# Designing a minibinder against a Clostridium DUF3783 protein

A tryptophan sits beside a tyrosine on one helix of the target, a DUF3783 domain-containing protein from Clostridium. The site also takes in a strand and a helix rich in lysine and arginine.

Target sequence: MAKSKKCVLAYGLSEEEISKIESQNIKVIEIKNNMTSMTLESIVNEKLDENSYDELPLSEKALIFNGFKDEQLKYTIRYIRGFLQGGVLAVSTPQNNKWTFKYLLEHLIEEREWYHTQQKGRK

Starting 66-residue binder: GRAERMRLVREAAAVVRRNRGKKQIIDFIPQPGMAYLHVESPSGEEFFFEIDKEEQLKFLELVAEN

Modelled complex:
Amino acid sequence: MAKSKKCVLAYGLSEEEISKIESQNIKVIEIKNNMTSMTLESIVNEKLDENSYDELPLSEKALIFNGFKDEQLKYTIRYIRGFLQGGVLAVSTPQNNKWTFKYLLEHLIEEREWYHTQQKGRK
Amino acid sequence: GRAERMRLVREAAAVVRRNRGKKQIIDFIPQPGMAYLHVESPSGEEFFFEIDKEEQLKFLELVAEN
């Protein structure tokens, strides 16, 4: 059975933040604004398709964890939270890695807003 | 089971509430159908377990109360 490659897909992070993650011997694939219409699967496999240059920057930082076991995920997030606050986190899976990064990020933001709306007590 | 997860949710939320204003880790890490809740206090109290949407809503409600 083939294993998923362990990597972090990083959107909106600074060069310093990316370097800190890489210092832990973790592969980082930076998602740039011309890549947001690529699927997660294509990004993980580094099959770049740079066919959209006019996408507006998404206003959220994102980290997508691919191929992490639970203990690795916990320790990696603990390390990252020592220097990076905010943003959205997600795990890539065979089900969601067919989604574009843009669709995933918008979905995560909408879901977060939905939870906040539910907490305020109106339907 | 659900009862144990809900007890952990309440316990994790209590840790978050008593550490307001301090540096602590509070993350949801979604995947289809569930999320991991990750809470870590400045004193090293640690929670990392799977939750469903109802449990996540309850956690957020509890953290927002006070």

All structures and binding outcomes here are computed, not measured. Each mutant is made from, and compared with, the incumbent, the best design so far.

## The binder's second helix and neighbouring sheet

Problem 1. Does G1S/L60S loosen the binder's hold on the target?

Solution. No, the predicted hold becomes firmer, and both mutations are kept. On the binder's second helix, Leu60 lies against target Tyr115 and Gln119, whereas serine reaches only Gln119. Binder position 1 makes no lasting contact either way. The contacts do not explain the gain, and neither mutation can be credited alone.

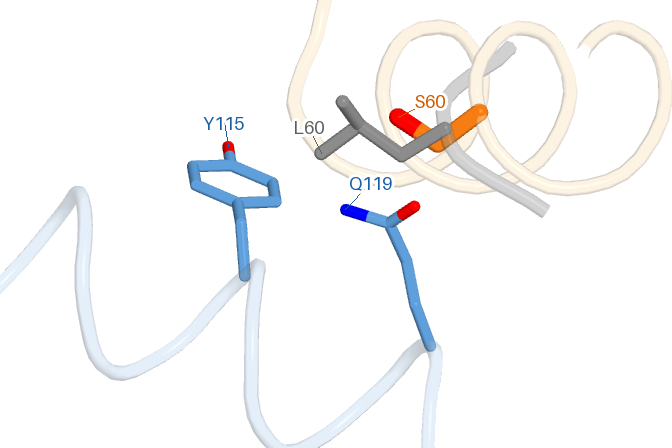
L60S near target Tyr115 and Gln119, with the old side chain gray, the new one orange and target residues blue. Only one of the repeated predictions is pictured each time, with dashes for its possible hydrogen bonds; the discussion ignores those that don't recur across predictions.

Problem 2. Does the K53R mutant show enhanced affinity over the incumbent?

Solution. No, predicted affinity is greatly diminished, so lysine stays. Both side chains touch target Trp114 from the second helix, and arginine adds a salt bridge to target Glu111. That seemingly useful pairing leaves the loss unexplained.

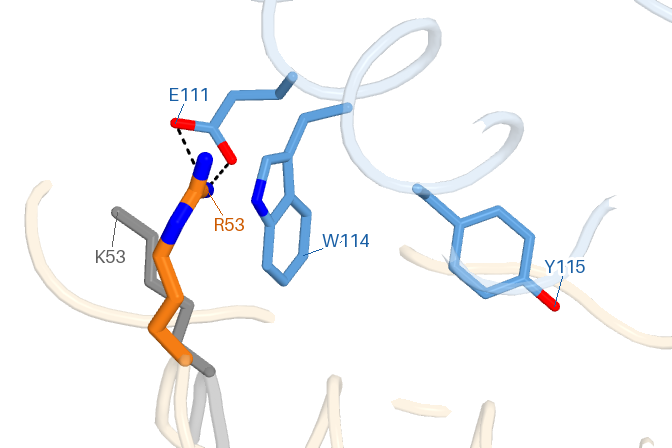
K53R near target Glu111, Trp114 and Tyr115.

Problem 3. What is the expected effect of H38F on binding?

Solution. It is expected to enhance binding and joins the incumbent. On the binder's second strand, His38 touches only target Ile77, while phenylalanine also meets Lys74 and Arg78. The nonpolar ring probably suits the isoleucine and the hydrocarbon stems of these charged residues.

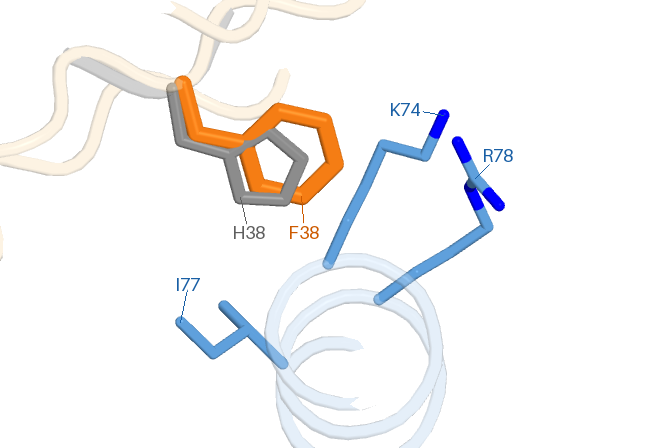
H38F with target Lys74, Ile77 and Arg78.

Problem 4. Is the Q56K mutant worse at binding than the incumbent?

Solution. No, it is predicted to be equivalent, and glutamine stays. On the second helix, lysine still rests against target Tyr115 but loses glutamine's hydrogen bond to it, suggesting that this bond is dispensable.

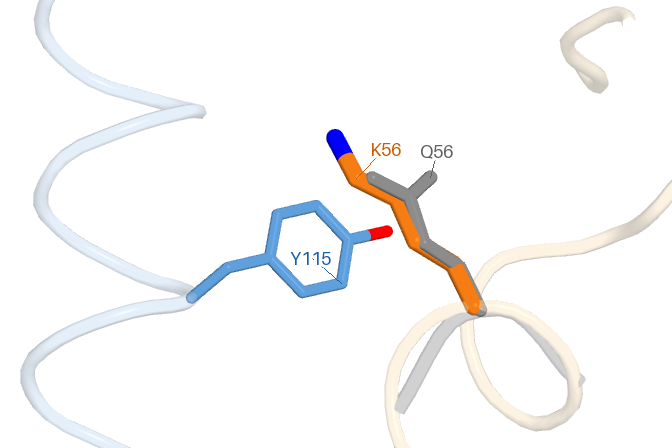
Q56K beside target Tyr115.

## The first strand and the flanking helix

Problem 5. Say whether I29F hurts or helps binding.

Solution. It hurts predicted binding severely and is dropped. Binder Ile29, on the first strand, nestles among target Ile77, Leu89 and Ala90. Phenylalanine cannot be placed reliably, so its contacts are unknown, but the ring may be too bulky here.

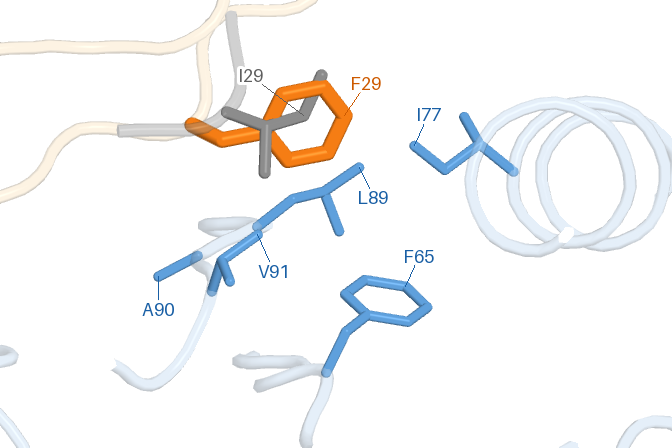
I29F among target Phe65, Ile77, Leu89, Ala90 and Val91.

Problem 6. Does P30R reduce how well the binder holds on?

Solution. No, the modelled hold becomes firmer, and arginine is carried forward. Binder position 30 keeps its backbone hydrogen bond to target Val91 and its contact with Leu108, and gains a backbone bond to Leu89. Proline lacks an amide hydrogen, so replacing it plausibly improves strand pairing. Neighbouring binder Gln31 also settles against target Val91 and Thr93.

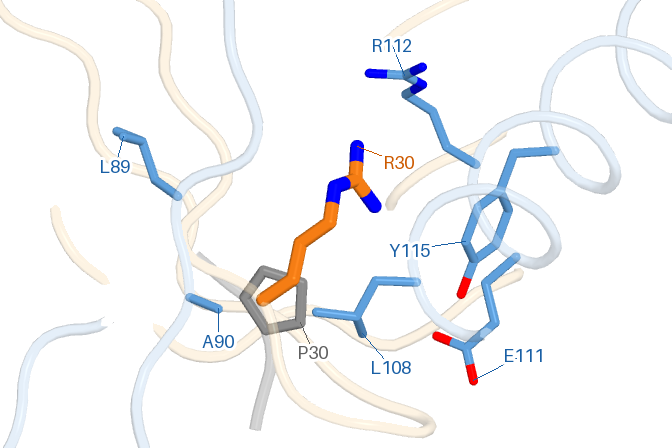
P30R with target Leu89, Ala90, Leu108 and Glu111.

Problem 7. Does K53Q enhance affinity over the incumbent?

Solution. No, computed affinity is comparable, and the incumbent stands. Binder Lys53 now touches target Trp114 and Tyr115, while glutamine keeps only Tyr115. Neither the positive charge nor this tryptophan contact seems essential.

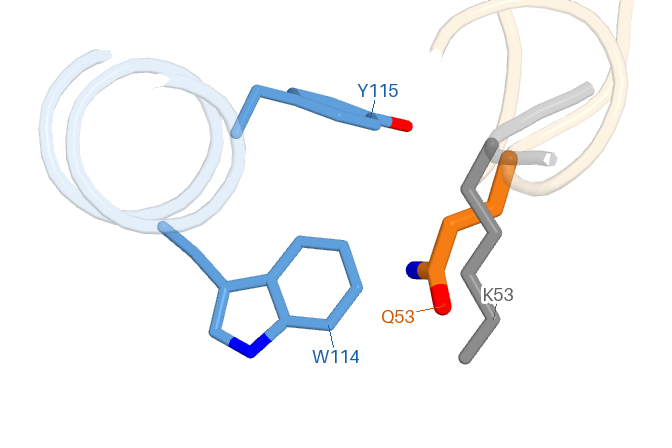
K53Q beside target Trp114 and Tyr115.

Problem 8. What effect is K53R/E54D expected to have?

Solution. Essentially none is expected, and neither mutation is kept. Arginine, like lysine, meets target Trp114 and Tyr115, while binder position 54 has no stable partner in either form. The earlier arginine penalty is absent, but both the incumbent and the neighbouring residue differ, so the cause is unclear.

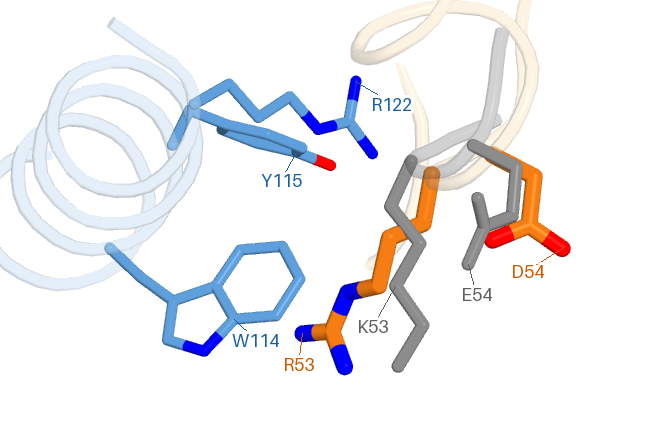
K53R/E54D with target Trp114, Tyr115 and Arg122.

Problem 9. Does the D27E mutant bind worse than the incumbent?

Solution. No, it is modelled as equivalent, so aspartate stays. From the first strand, either acid forms a salt bridge with target Arg81 and touches Leu89. The longer glutamate also reaches target Ile77, without evident benefit.

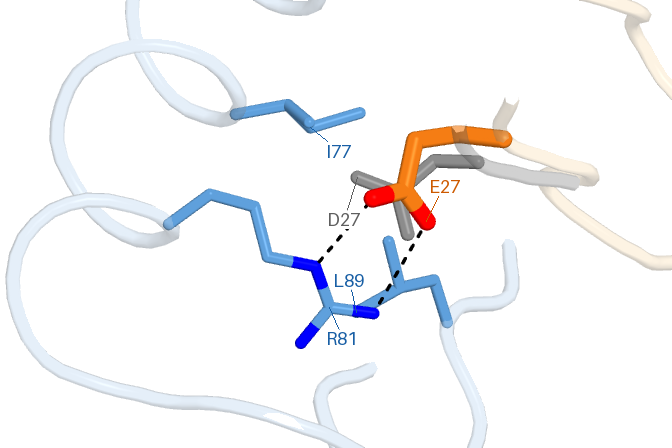
D27E with target Ile77, Arg81 and Leu89.

Problem 10. Does D27F/Q31F hurt or help?

Solution. It hurts predicted binding greatly and is discarded. Binder Phe27 lies against target Ile77, Arg81 and Leu89 but cannot form the salt bridge. Along the same strand, Phe31 keeps target Val91 and loses Thr93. The missing charge pair is a plausible cause, though the mutations are not tested separately.

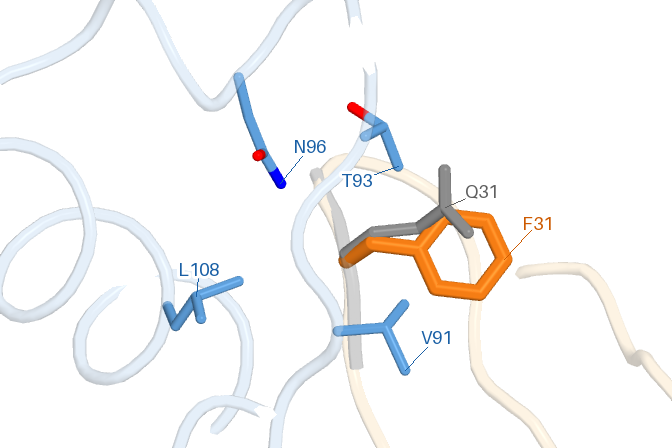
Q31F near target Val91, Thr93, Asn96 and Leu108.

## Around the target's aromatic helix

Problem 11. Does K53V weaken the binder's hold?

Solution. No, the predicted hold is about the same, and lysine remains. Valine preserves the contacts with target Trp114 and Tyr115, so a small nonpolar side chain apparently suffices in this incumbent.

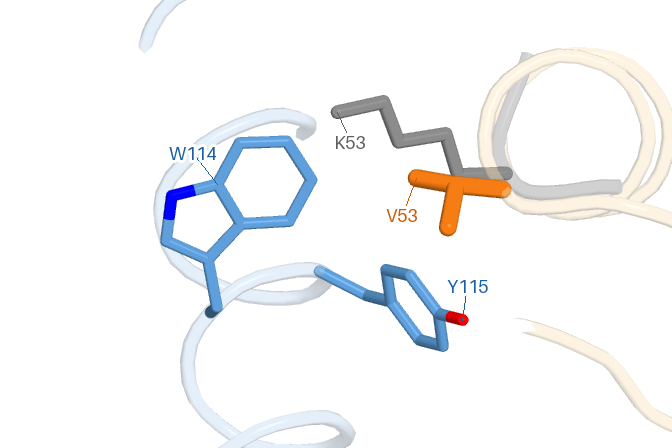
K53V beside target Trp114 and Tyr115.

Problem 12. Does the E61R mutant show enhanced affinity?

Solution. No, modelled affinity is comparable, and it is not adopted. Binder Glu61, on the second helix, only grazes target Gln119. Arginine rests against that residue and hydrogen-bonds to the backbone of target Gln118, perhaps gaining too little to repay immobilizing a flexible side chain.

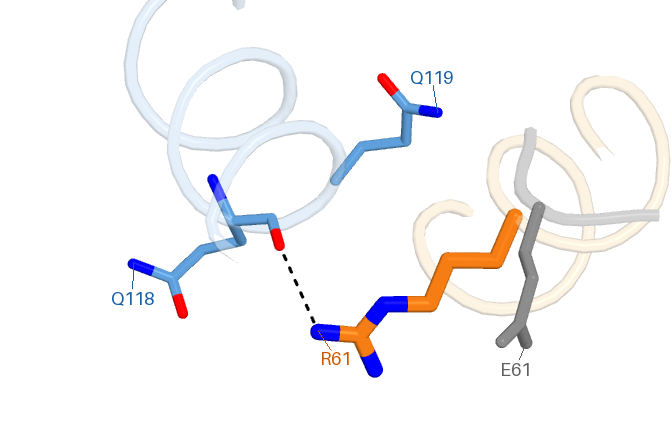
E61R near target Gln118 and Gln119.

Problem 13. What is the expected effect of S60L?

Solution. It is expected to enhance binding, and leucine returns to the incumbent. Serine hardly reaches target Gln119, whereas leucine covers both it and Tyr115, probably burying more nonpolar surface. Binder Arg30 also gains a salt bridge to target Glu111. The first mutant's gain may therefore have come from G1S, although the surrounding design has since changed.

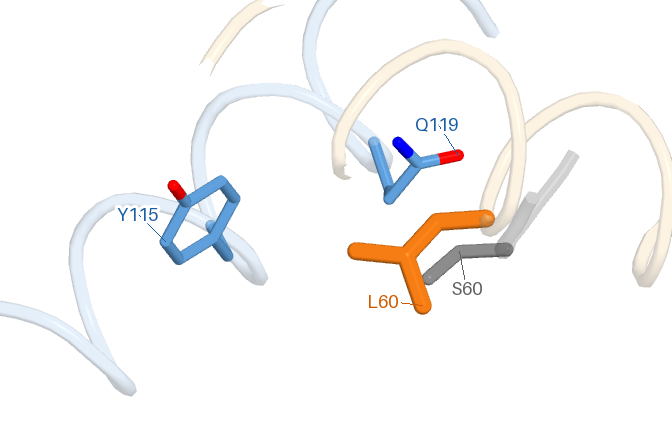
S60L with target Tyr115 and Gln119.

## Charged and nonpolar patches across the interface

Problem 14. Is the D27M/E61S mutant worse at binding than the incumbent?

Solution. Yes, it is predicted to be far worse and is rejected. Methionine touches target Ile77 and Leu89 but forfeits the Arg81 salt bridge, and binder Ile25 loses target Arg78 and Arg81. Binder position 61 stays marginal. Suspicion again falls on removing the acid at 27, though E61S may contribute.

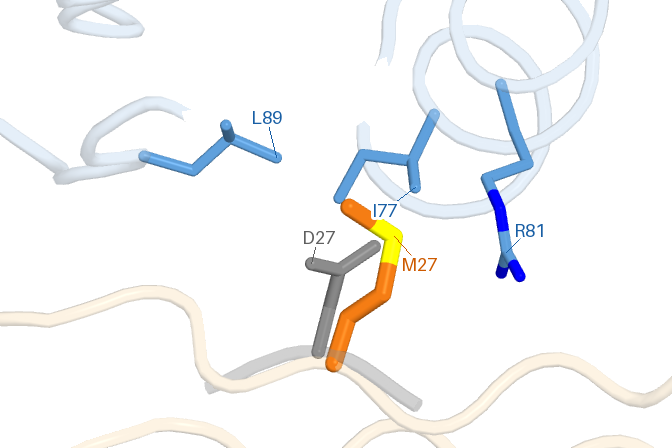
D27M with target Ile77, Arg81 and Leu89.

Problem 15. Say whether K53I hurts or helps.

Solution. It hurts computed binding, so lysine stays. In this incumbent lysine touches only target Tyr115, and isoleucine adds Trp114. However, binder Arg30 loses its salt bridge to target Glu111, which may outweigh the local gain.

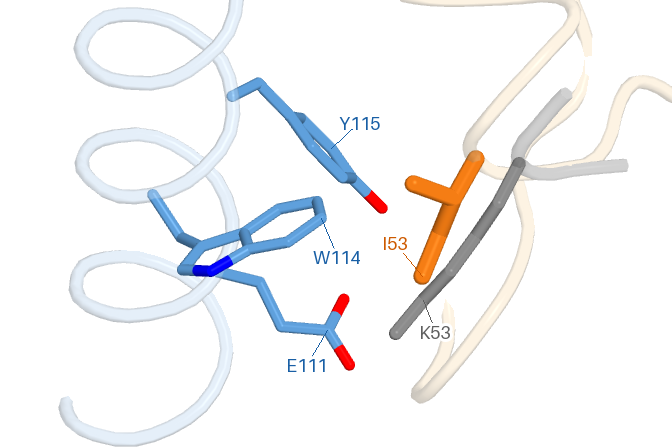
K53I near target Glu111, Trp114 and Tyr115.

Problem 16. Does F48H reduce the binder's hold?

Solution. Yes, the predicted hold is sharply reduced, and phenylalanine stays. On the binder's third strand, Phe48 spans target Asp70, Leu73 and Lys74. The smaller, more polar histidine loses Leu73, suggesting that this hydrophobic contact matters. Binder Arg30 also loses its pairing with target Glu111.

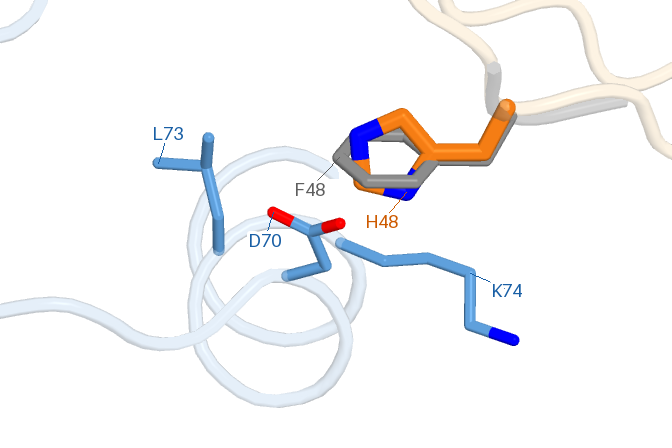
F48H with target Asp70, Leu73 and Lys74.

Problem 17. Does R30L enhance affinity over the incumbent?

Solution. No, predicted affinity is much diminished, and arginine remains. Leucine keeps the backbone bonds to target Leu89 and Val91 and the contacts with Ala90 and Leu108, but loses Glu111 entirely. Arginine's reach and charge thus appear to matter beyond strand pairing.

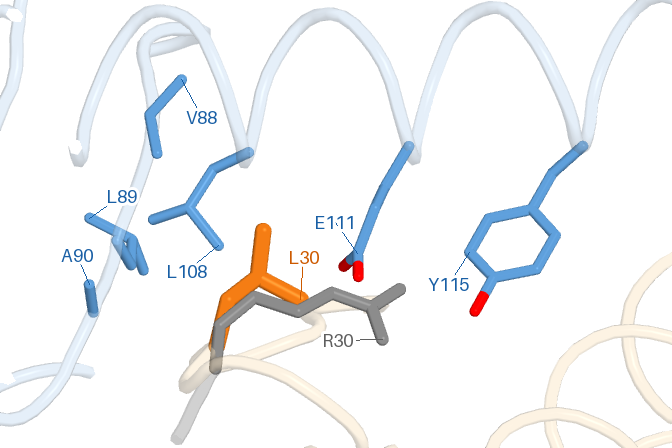
R30L with target Leu89, Ala90, Leu108 and Glu111.

Problem 18. How is F48D/E61F expected to affect binding?

Solution. It is expected to diminish binding greatly, and neither mutation is kept. Binder Asp48 forms a salt bridge with target Lys74 but gives up Leu73 and the like-charged Asp70. Binder Phe61 gains contact with target Gln118, Gln119 and Arg122. Given F48H, losing the ring at 48 is the likelier cause, though this pair cannot establish it.

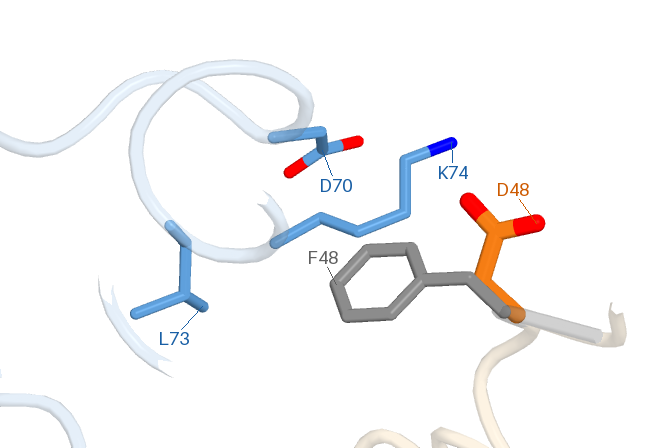
F48D with target Asp70, Leu73 and Lys74.

Problem 19. Is the F38Y mutant worse at binding than the incumbent?

Solution. No, it is computed to be equivalent, and phenylalanine stays. Both rings lie across target Lys74, Ile77 and Arg78, so the added hydroxyl seems merely tolerated.

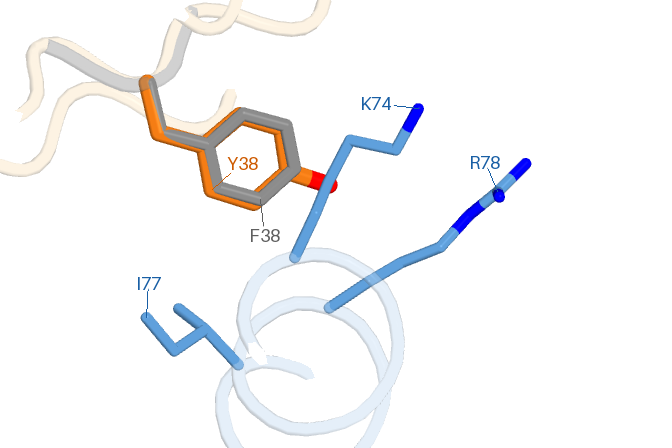
F38Y with target Lys74, Ile77 and Arg78.

## The whole interface

The best design carries G1S/P30R/H38F and is predicted to bind far better than the start, with a confidently modelled interface.

Final sequence: SRAERMRLVREAAAVVRRNRGKKQIIDFIRQPGMAYLFVESPSGEEFFFEIDKEEQLKFLELVAEN

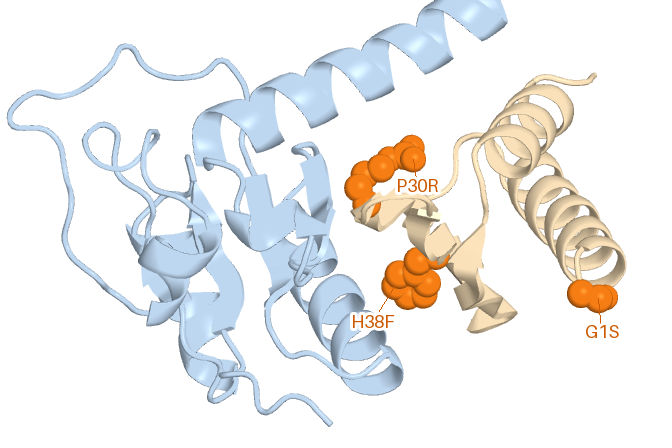
The final complex, with the target pale blue, the binder pale orange and side chains that differ from the start as orange spheres.

The predictions favor a first strand that pairs with target Leu89 and Val91. It should carry an acid at 27 for target Arg81, a compact isoleucine at 29, and arginine at 30 to reach target Glu111. Across the binder's sheet, they favor phenylalanine or tyrosine at 38 over target Ile77, and phenylalanine at 48 over target Leu73. On the second helix, leucine at 60 suits target Tyr115 and Gln119.

The substitutions tried at binder positions 53, 56 and 61 bring no predicted gain, and isoleucine or arginine at 53 can be costly. Above all, the predictions argue against a bulky ring at 29, leucine at 30, a polar replacement at 48 and, on the evidence of paired mutations only, losing the acid at 27.